A patch of small and hydrophobic side chains, set mostly in β-strands, poses a chemical problem: a binder has to fit it closely while satisfying any polar groups it buries. The target here is a cupin type-1 domain-containing protein, possibly a single domain of it, and the binder is a nanobody. All structures and outcomes below are computed, so each verdict reflects a predicted interface rather than a measured affinity.

Target sequence: MFSAALVTVQPGAMRELHWHTTSDEWNFFLQGSARMTIFKAPSSSRTFDYTAGDVGYIEAAECHYIENTGTEDVIFLEVLQAPKFSDISVSQWLALTPRQVVKDTLHLPDSVLDKLPRDKTLIKPGNKNMTAIADGAGESSTAAAGAGKA

Starting nanobody: QVQLVESGGGSVQAGGSLRLSCAASGTNLRIIIMGWFRQAPGKEREGVAALIVPGGLTYYADSVKGRFTVSLDNAKNTVYLQMNSLKPEDTALYYCAAESLENLKDGQEISFSYWGQGTQVTVSA

The two are predicted to dock like this:
Amino acid sequence: MFSAALVTVQPGAMRELHWHTTSDEWNFFLQGSARMTIFKAPSSSRTFDYTAGDVGYIEAAECHYIENTGTEDVIFLEVLQAPKFSDISVSQWLALTPRQVVKDTLHLPDSVLDKLPRDKTLIKPGNKNMTAIADGAGESSTAAAGAGKA
Amino acid sequence: QVQLVESGGGSVQAGGSLRLSCAASGTNLRIIIMGWFRQAPGKEREGVAALIVPGGLTYYADSVKGRFTVSLDNAKNTVYLQMNSLKPEDTALYYCAAESLENLKDGQEISFSYWGQGTQVTVSA
């Protein structure tokens, strides 16, 4: 049983940090240039670059985002092994958690935390300086120069 | 408009093999999933196997895992169902089905808008 959506991420935007609790996710990239970092238990992450024809796979409960790193729309077919989409976003998780717990966890001031959105918005503006974002991007290298890329 | 034409059905003894084909033709609609369904007399139609066209992700019903293989020839717009180790309970009318990107309902279960007329598979004991 699969559910699907055609997702569009405009230049300068991203699909926010989130995860799916019980379903694996496949992303079939159709257009544009994208970057995704996947966080895996217990404490690792890997960053991948994608273009048309690429497939991303995310195990259930692994937190991730998808950002547009190029100049045209990123378009991908998102498929979940579930009857419909649901997810937990990091911003909503923090906004709906008692304030003092979030402050004790992150050590952030109320002025920052007050800006966390309580409404769900799946695609968010990102950093338009793609060079600055891409500077950590040995991720476009297939070999990762023996760095242990997946 | 997409048209689906199945072929390859027939009769075989238990333990035998058959290969079903489903050719898609019509418009330049982007087909994102193709699948096989079957309906035995007096039973509800059930899903057998499916393939997500981008990337080739496959799904199999538990009753056919390890015996059936779905594959795609993109150049011919044709999906195949290789059926091995056939059993009498596999006897059914087999349908090819597909869905286009244009008909997708975002965030909801993939449904199939396009169906073939079916091809009969009969497995004798």
């Amino acid at each position: 049983m699969f559910s699907a959506a055609l997702v569009t991420v405009q230049p300068g935007a991203m699909r926010e940090l989130h995860w799916h609790t019980t379903s694996d996710e496949w992303n079939f990239f159709l257009q544009g240039s994208a970057r995704m970092t996947i966080f895996k238990a217990p404490s690792s992450s890997r960053t991948f670059d994608y273009t048309a024809g690429d497939v991303g796979y995310i195990e259930a409960a692994e937190c991730h985002y998808i950002e547009n790193t190029g100049t045209e729309d990123v378009i991908f077919l998102e498929v979940l092994q579930a009857p419909k989409f649901s997810d937990i976003s990091v911003s909503q998780w923090l906004a709906l958690t008692p304030r003092q717990v979030v402050k004790d966890t992150l050590h952030l001031p109320d002025s920052v935390l007050d800006k966390l959105p309580r409404d769900k918005t799946l695609i968010k503006p990102g950093n338009k300086n793609m060079t600055a974002i891409a500077d950590g991007a040995g991720e476009s290298s297939t070999a990762a120069a023996g760095a242990g890329k997946a | 408009q997409v048209q689906l034409v199945e072929s390859g059905g027939g009769s075989v003894q238990a333990g035998g093999s058959l290969r079903l084909s489903c050719a898609a033709s019509g418009t330049n609609l982007r087909i994102i999933i193709m699948g096989w369904f079957r309906q035995a007399p007096g039973k509800e139609r059930e899903g057998v196997a499916a393939l997500i066209v981008p990337g080739g992700l496959t799904y199999y019903a538990d009753s056919v895992k390890g015996r059936f293989t779905v594959s795609l020839d993109n150049a011919k717009n044709t999906v195949y169902l290789q059926m091995n180790s056939l059993k009498p309970e596999d006897t059914a009318l087999y349908y090819c089905a597909a869905e286009s990107l244009e008909n997708l309902k975002d965030g909801q279960e993939i449904s199939f808008s396009y169906w073939g007329q079916g091809t009969q598979v009969t497995v004798s004991a």

Numbering is sequential along each chain, not by an antibody scheme. Mutations are always in the binder, and target residues are marked as such. Each step alters the running best, initially the starting nanobody.

Step 1 introduces N28P, D106E and G107E. Binder Asn28, in CDR1, has no lasting contact. In CDR3, Asp106 rests on target Ala5 and hydrogen-bonds to the backbone of target Leu6, while Gly107 forms backbone hydrogen bonds with target Ala4 and Phe85. When these mutations are modeled, the complex is destabilized. The hydrogen bonds disappear, and Glu107 lies against target Ala5, Phe85 and Leu122, near target Glu78. Lost backbone pairing and charge repulsion are plausible causes.

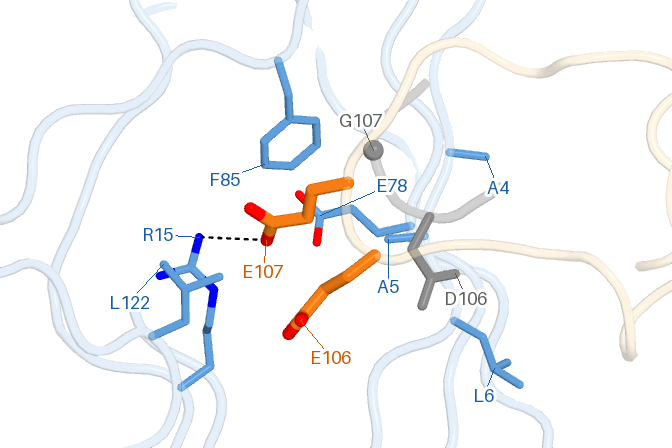
G107E and D106E near target Ala4, Leu6, Glu78 and Phe85, with old side chains gray, new ones orange and target residues blue. The close-ups each come from a single predicted structure, whose polar contacts are dashed; the description keeps to bonds found in a majority of the models.

Step 2 combines I52F, Q108E, E109V and I110L. Ile52, in CDR2, touches target Phe28. The CDR3 residues Gln108, Glu109 and Ile110 pair through their backbones with target Ala4, Pro83 and Phe2, respectively. The predicted binding verdict is unfavorable. Phe52 additionally reaches target Phe2 and Val79, but Val109 loses its hydrogen bond and Leu110 no longer touches target Ser3. A looser CDR3 may outweigh the added aromatic contact.

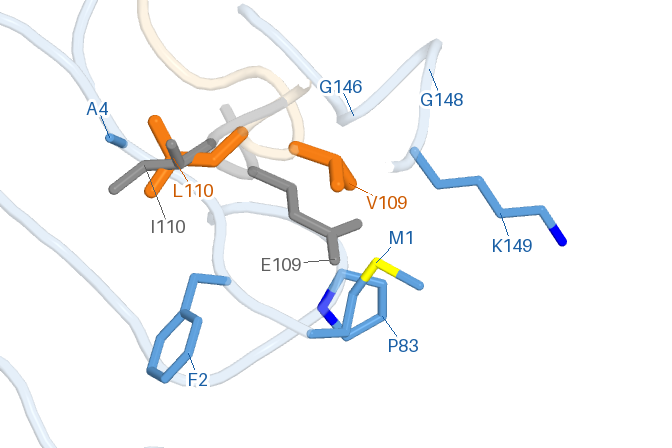
E109V and I110L near target Met1, Phe2 and Pro83, with the old binder overlaid on the new pose.

Step 3 makes I32V, L104I, G107I and I110F. Ile32, in CDR1, contacts target Leu77, and Leu104, in CDR3, covers target Ala4 and Ala5. Gly107 and Ile110 pair with the target backbone. Following these changes, the binder is expected to bind less tightly. The pose shifts, and although Val32 keeps its contact, positions 106, 107 and 110 lose their hydrogen bonds. The added bulk probably prevents CDR3 from lying close to the target strand.

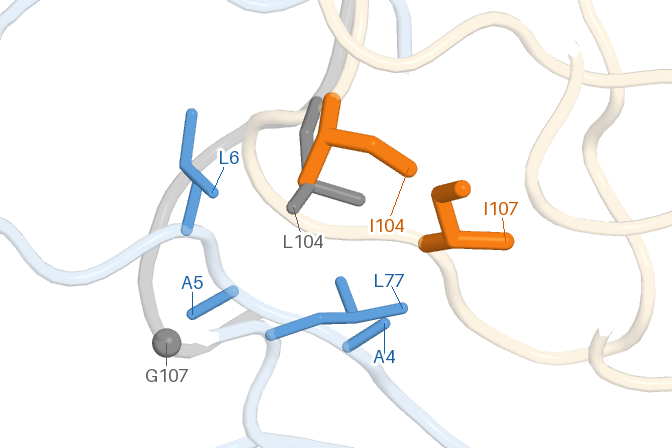
L104I and G107I near target Ala4, Ala5, Leu6 and Leu77, with the old binder overlaid on the new pose.

Step 4 alters CDR2 with P54M, G55M, L57A and Y59V. Pro54 meets target Phe28, which Gly55 grazes. Leu57 spans target Phe2, Trp26 and Phe28, and Tyr59 lies on target Phe2. For predicted binding, the set is very harmful, and no reliable pose emerges. Shortening residues 57 and 59 plausibly uncovers the target's aromatic rings, while Met55 may crowd the loop.

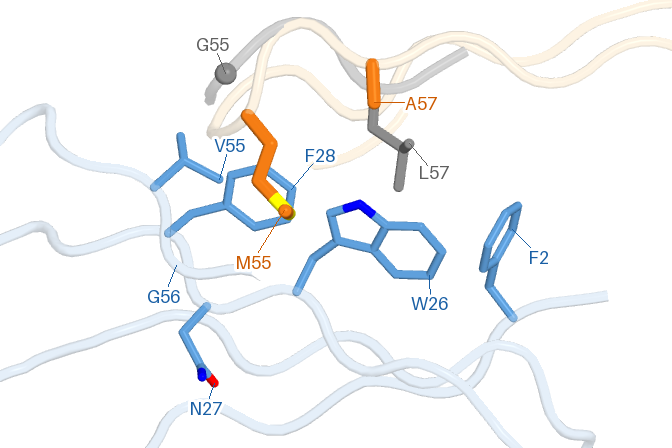
G55M and L57A near target Phe2, Trp26 and Phe28, with the variant overlaid on the earlier pose.

Step 5 applies I52L, P54L, T58I and L101I. Ile52 and Pro54 both touch target Phe28, Thr58 has no persistent partner, and Leu101, in CDR3, contacts target Leu6. When the changes are modeled, the complex is stabilized, and this variant becomes the running best. Leu52 now meets target Phe2 and Val79, Leu54 and Ile101 retain their partners, and binder Ile33 gains target Phe2, which Ile58 brushes. Some packing is lost at binder Leu57 and Leu104. A better hydrophobic fit seems likely, though no single mutation can be credited.

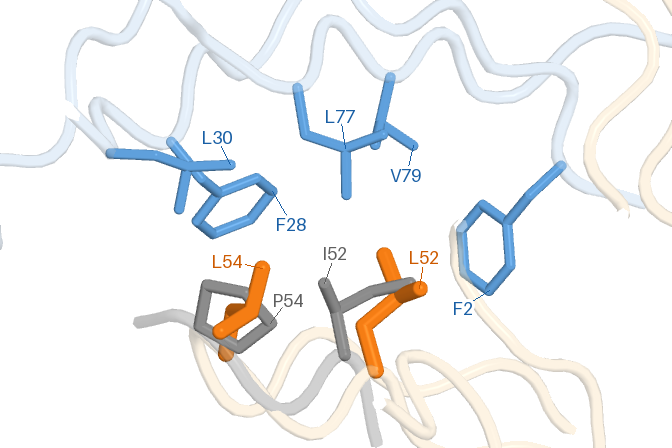
I52L and P54L near target Phe2, Phe28, Leu77 and Val79.

Step 6 introduces I33V, L52S, I101V and G107V. Ile33 and Leu52 share target Phe2, Ile101 touches target Leu6, and Gly107 pairs with target Ala4 and Phe85. The computed binding verdict is strongly unfavorable, and the binder cannot be placed with confidence. The smaller side chains presumably bury less nonpolar surface, and valine may not fit where glycine sits.

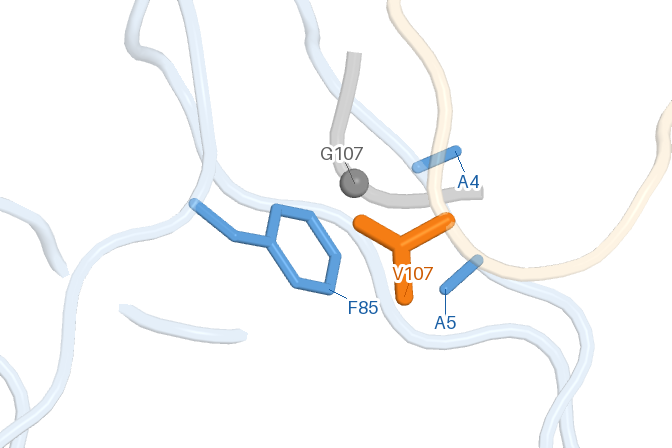
G107V near target Ala4, Ala5 and Phe85, with the variant overlaid on the earlier pose.

Step 7 combines Y59F, L104S and G107E. Tyr59 contacts target Met1 and Phe2, Leu104 rests on target Ala4, and Gly107 retains its backbone pairing. With these mutations, the binder is predicted to bind much less tightly. In a different pose, Ser104 hydrogen-bonds to target Thr8, and Glu107 forms a salt bridge with target Arg15 while approaching target Glu78. These polar contacts apparently cannot replace the original arrangement.

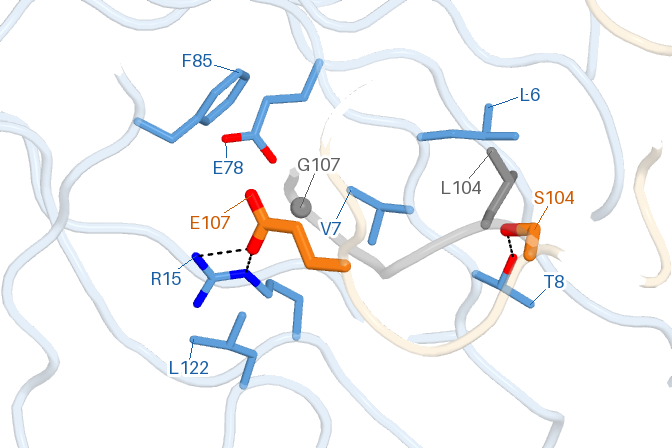
G107E and L104S near target Thr8, Arg15 and Glu78, with the old binder overlaid on the new pose.

Step 8 makes I101L, Q108E and I110V. Ile101 contacts target Leu6, Gln108 pairs with target Ala4, and Ile110 lies on target Phe2 and Ala4. For modeled binding, the combination is harmful. The backbone bonds survive, but Val110 trades target Ala4 for Ser3, binder Ile32 leaves target Leu77, and binder Leu52 leaves target Phe2. Small changes in shape may loosen packing elsewhere.

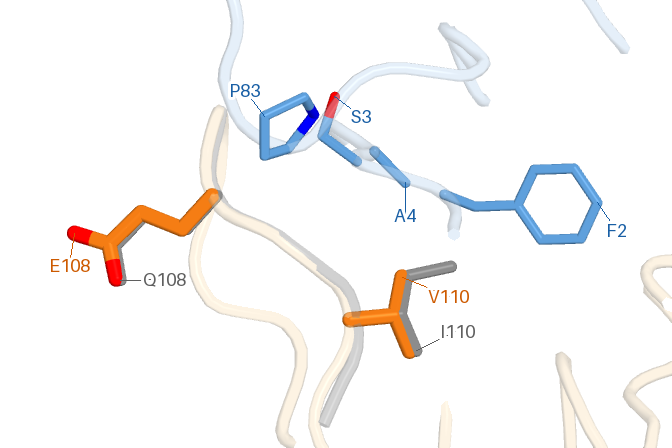
I110V and Q108E near target Phe2, Ser3 and Ala4.

Step 9 applies L52F, K105Q, D106E and Q108S. Leu52 touches target Phe2 and Val79, Lys105 grazes target Ala4, and Asp106 and Gln108 bond to the backbones of target Leu6 and Ala4, respectively. When modeled, the complex is essentially unaffected, and the running best stands. Phe52 adds target Phe28, and Glu106 and Ser108 preserve the hydrogen bonds. These positions appear tolerant, suggesting that D106E in step 1 and phenylalanine at 52 in step 2 are not the main liabilities.

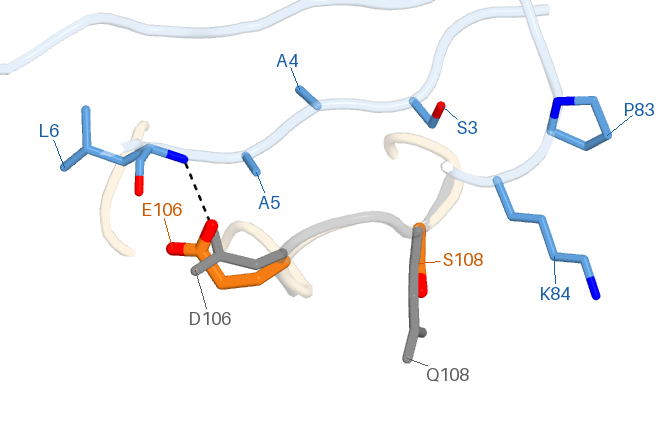
D106E and Q108S near target Ala4, Ala5 and Leu6.

Step 10 introduces I101H, D106T and I110L. Along the target's N-terminal strand, Ile101 touches Leu6, Asp106 bonds to that residue's backbone, and Ile110 pairs with Phe2. The predicted verdict for binding is strongly unfavorable. The binder adopts another pose, with His101 on target Phe2, Thr106 disengaged and Leu110 only skimming target Asp54 and Val55. Altering several anchors together probably releases CDR3 from the strand.

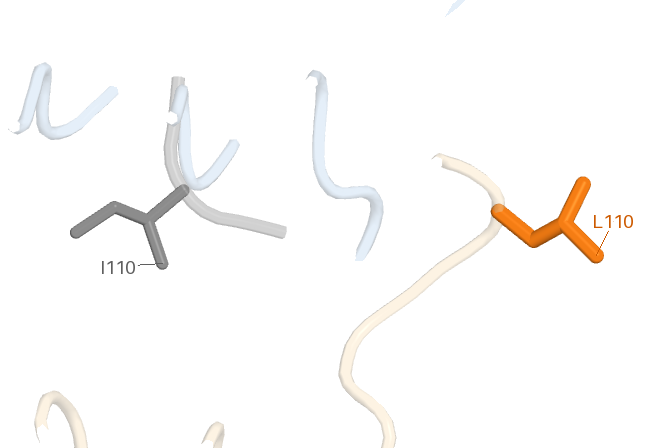
I110L, with the old binder overlaid on the new pose and no target residue close enough to draw.

Step 11 combines L52Y, I101L, L104M and G107V. The original residues contact, in order, target Phe2 and Val79, Leu6, Ala4, and the backbones of Ala4 and Phe85. Following these mutations, far weaker binding is expected, and no dependable pose is found. Val107 is again a suspect, and the Tyr52 hydroxyl may be poorly accommodated where phenylalanine is tolerated.

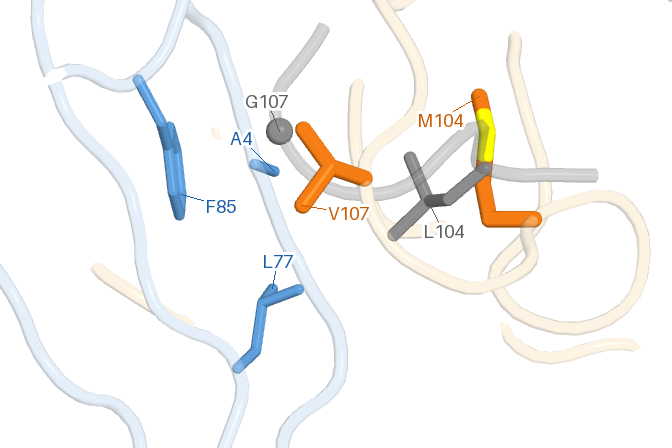
G107V and L104M near target Ala4, Leu77 and Phe85, with the variant overlaid on the earlier pose.

Step 12 makes L54I, D106F and E109S. Leu54 rests on target Phe28, Asp106 bonds to target Leu6, and Glu109 hydrogen-bonds to the backbones of target Met1 and Pro83. For predicted binding, these changes are severely harmful and leave the pose uncertain. Phenylalanine cannot reproduce the hydrogen bonding of a carboxylate, which may contribute.

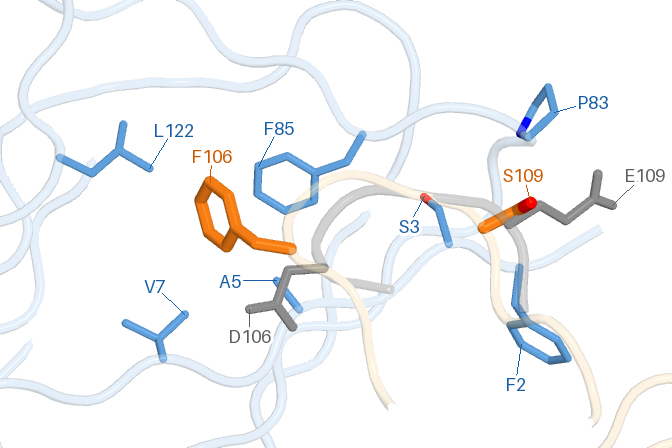
D106F and E109S near target Phe2, Ala5, Pro83 and Phe85.

Step 13 applies G55S, L57F, I58W and I110V. Gly55 and Ile58 only brush target Phe28 and Phe2, respectively. Leu57 covers target Phe2 and Trp26, and Ile110 pairs with target Phe2. When the set is modeled, the complex is greatly destabilized. Ser55 and Phe57 touch target Trp26, but Val110 now pairs with target Ala4, and binder Ile101 and Asp106 lose target Leu6. CDR3 seems to slip out of register, perhaps pushed by the bulkier CDR2.

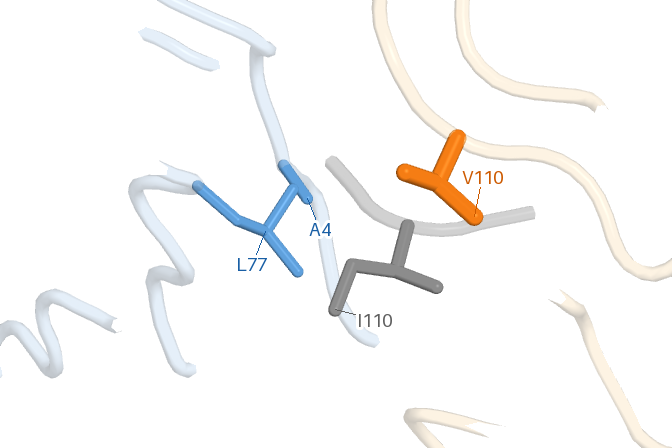
I110V near target Ala4 and Leu77, with the old binder overlaid on the new pose.

Step 14 introduces I32W, I101L and E109Y. Ile32 contacts target Leu77, Ile101 contacts target Leu6, and Glu109 bonds to target Met1 and Pro83. The computed binding verdict is strongly unfavorable, with no trustworthy pose. Because the starting nanobody accommodates Leu101, crowding by the new aromatic side chains is the likelier explanation.

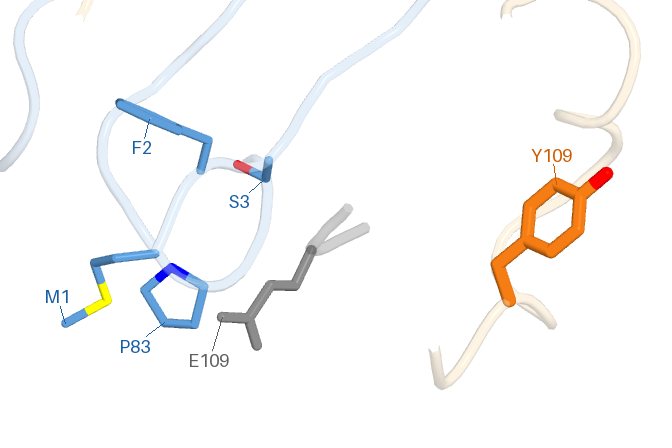
E109Y near target Met1, Phe2 and Pro83, with the variant overlaid on the earlier pose.

Step 15 combines L57I, I58P and Q108E. Leu57 lies on target Phe2 and Trp26, Ile58 grazes target Phe2, and Gln108 pairs with target Ala4. Following these mutations, the binder is predicted to bind more tightly, and it becomes the running best. Ile57 covers target Trp26 and Phe28, and binder Leu52 gains target Trp26. Binder Tyr59 leaves target Met1 but hydrogen-bonds to target Trp26 and touches target Gln81. Pro58 makes no steady contact and might help by shaping the backbone. Glu108 keeps the same pairing and also occurs in the unfavorable steps 2 and 8, so the gain more plausibly arises in CDR2.

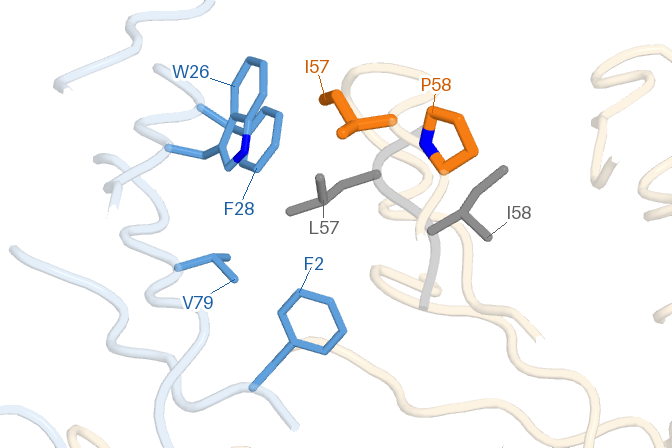
L57I and I58P near target Phe2, Trp26, Phe28 and Val79.

Step 16 makes L54T, Y59F and D106Y. Leu54 spans target Phe28 and Leu77, while Tyr59 and Asp106 hydrogen-bond to target Trp26 and Leu6, respectively. For modeled binding, the mutations are harmful. The pose shifts and Thr54 loses target Leu77. Phe59 still packs well, and Tyr106 reaches target Val7 and Leu122, but neither retains its hydrogen bond. The added ring contacts apparently do not compensate.

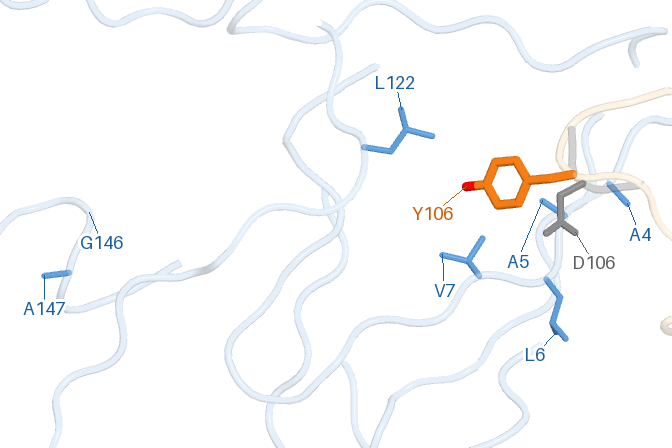
D106Y near target Ala5, Leu6, Val7 and Leu122.

Step 17 applies I32L, L52V, G107Y and E108Q. Ile32 touches target Leu77, Leu52 contacts target Phe2, Trp26, Phe28 and Val79, and Gly107 and Glu108 pair with target Ala4. When these changes are modeled, the complex is greatly destabilized. In the shifted pose, Val52 keeps only target Phe28, Tyr107 turns to target Arg15 and Leu122, and the pairing with target Ala4 is lost. Binder Tyr59 also loses its hydrogen bond. Both the hydrophobic cluster and the backbone fit probably suffer.

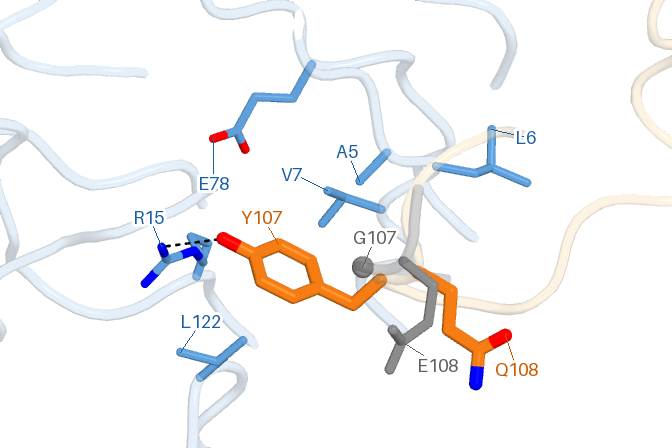
G107Y and E108Q near target Ala5, Arg15 and Leu122, with the old binder overlaid on the new pose.

The best design overall is that of step 15, which differs from the start by I52L, P54L, L57I, T58P, L101I and Q108E. It is predicted to bind far better than the starting nanobody, although confidence in its interface is only moderate.

Final nanobody: QVQLVESGGGSVQAGGSLRLSCAASGTNLRIIIMGWFRQAPGKEREGVAALLVLGGIPYYADSVKGRFTVSLDNAKNTVYLQMNSLKPEDTALYYCAAESIENLKDGEEISFSYWGQGTQVTVSA

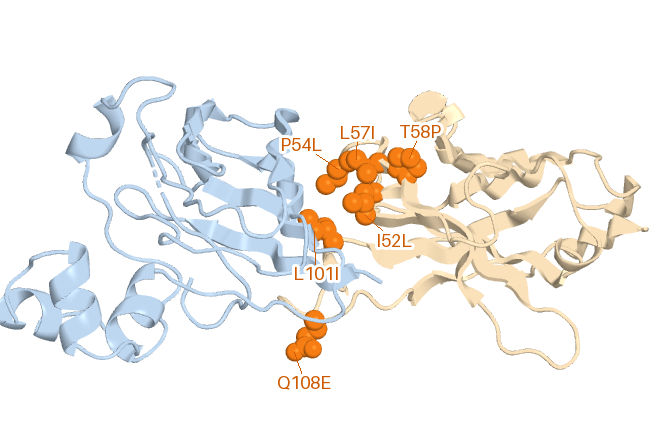
The whole final complex, with the target pale blue, the binder pale orange and side chains that differ from the start as orange spheres.

The predictions favor a binder that combines backbone pairing with close hydrophobic packing. In CDR3, residues 107 to 110 pair with target Phe2, Ala4, Pro83 and Phe85. Glycine is favored at 107 and isoleucine at 110, since every variant replacing either is predicted to be worse, although always alongside other mutations. Position 106 suits aspartate or glutamate, which can bond to the backbone of target Leu6. Glu109 is best retained, whereas 105 and 108 appear to tolerate other polar side chains.

Against target Phe2, Trp26, Phe28, Leu77 and Val79, the predictions favor medium-sized aliphatic residues: Ile32, Ile33, Leu52, Leu54 and Ile57, with phenylalanine also tolerated at 52. Ile101 and Leu104 cover target Leu6 and Ala4, and Tyr59 supplies both a ring and a hydrogen bond to target Trp26. They disfavor variants that shrink the central hydrophobic residues or make them polar, put bulky aromatics at 32, 57, 106, 109 or 110, or gain side-chain contacts at the expense of backbone pairing.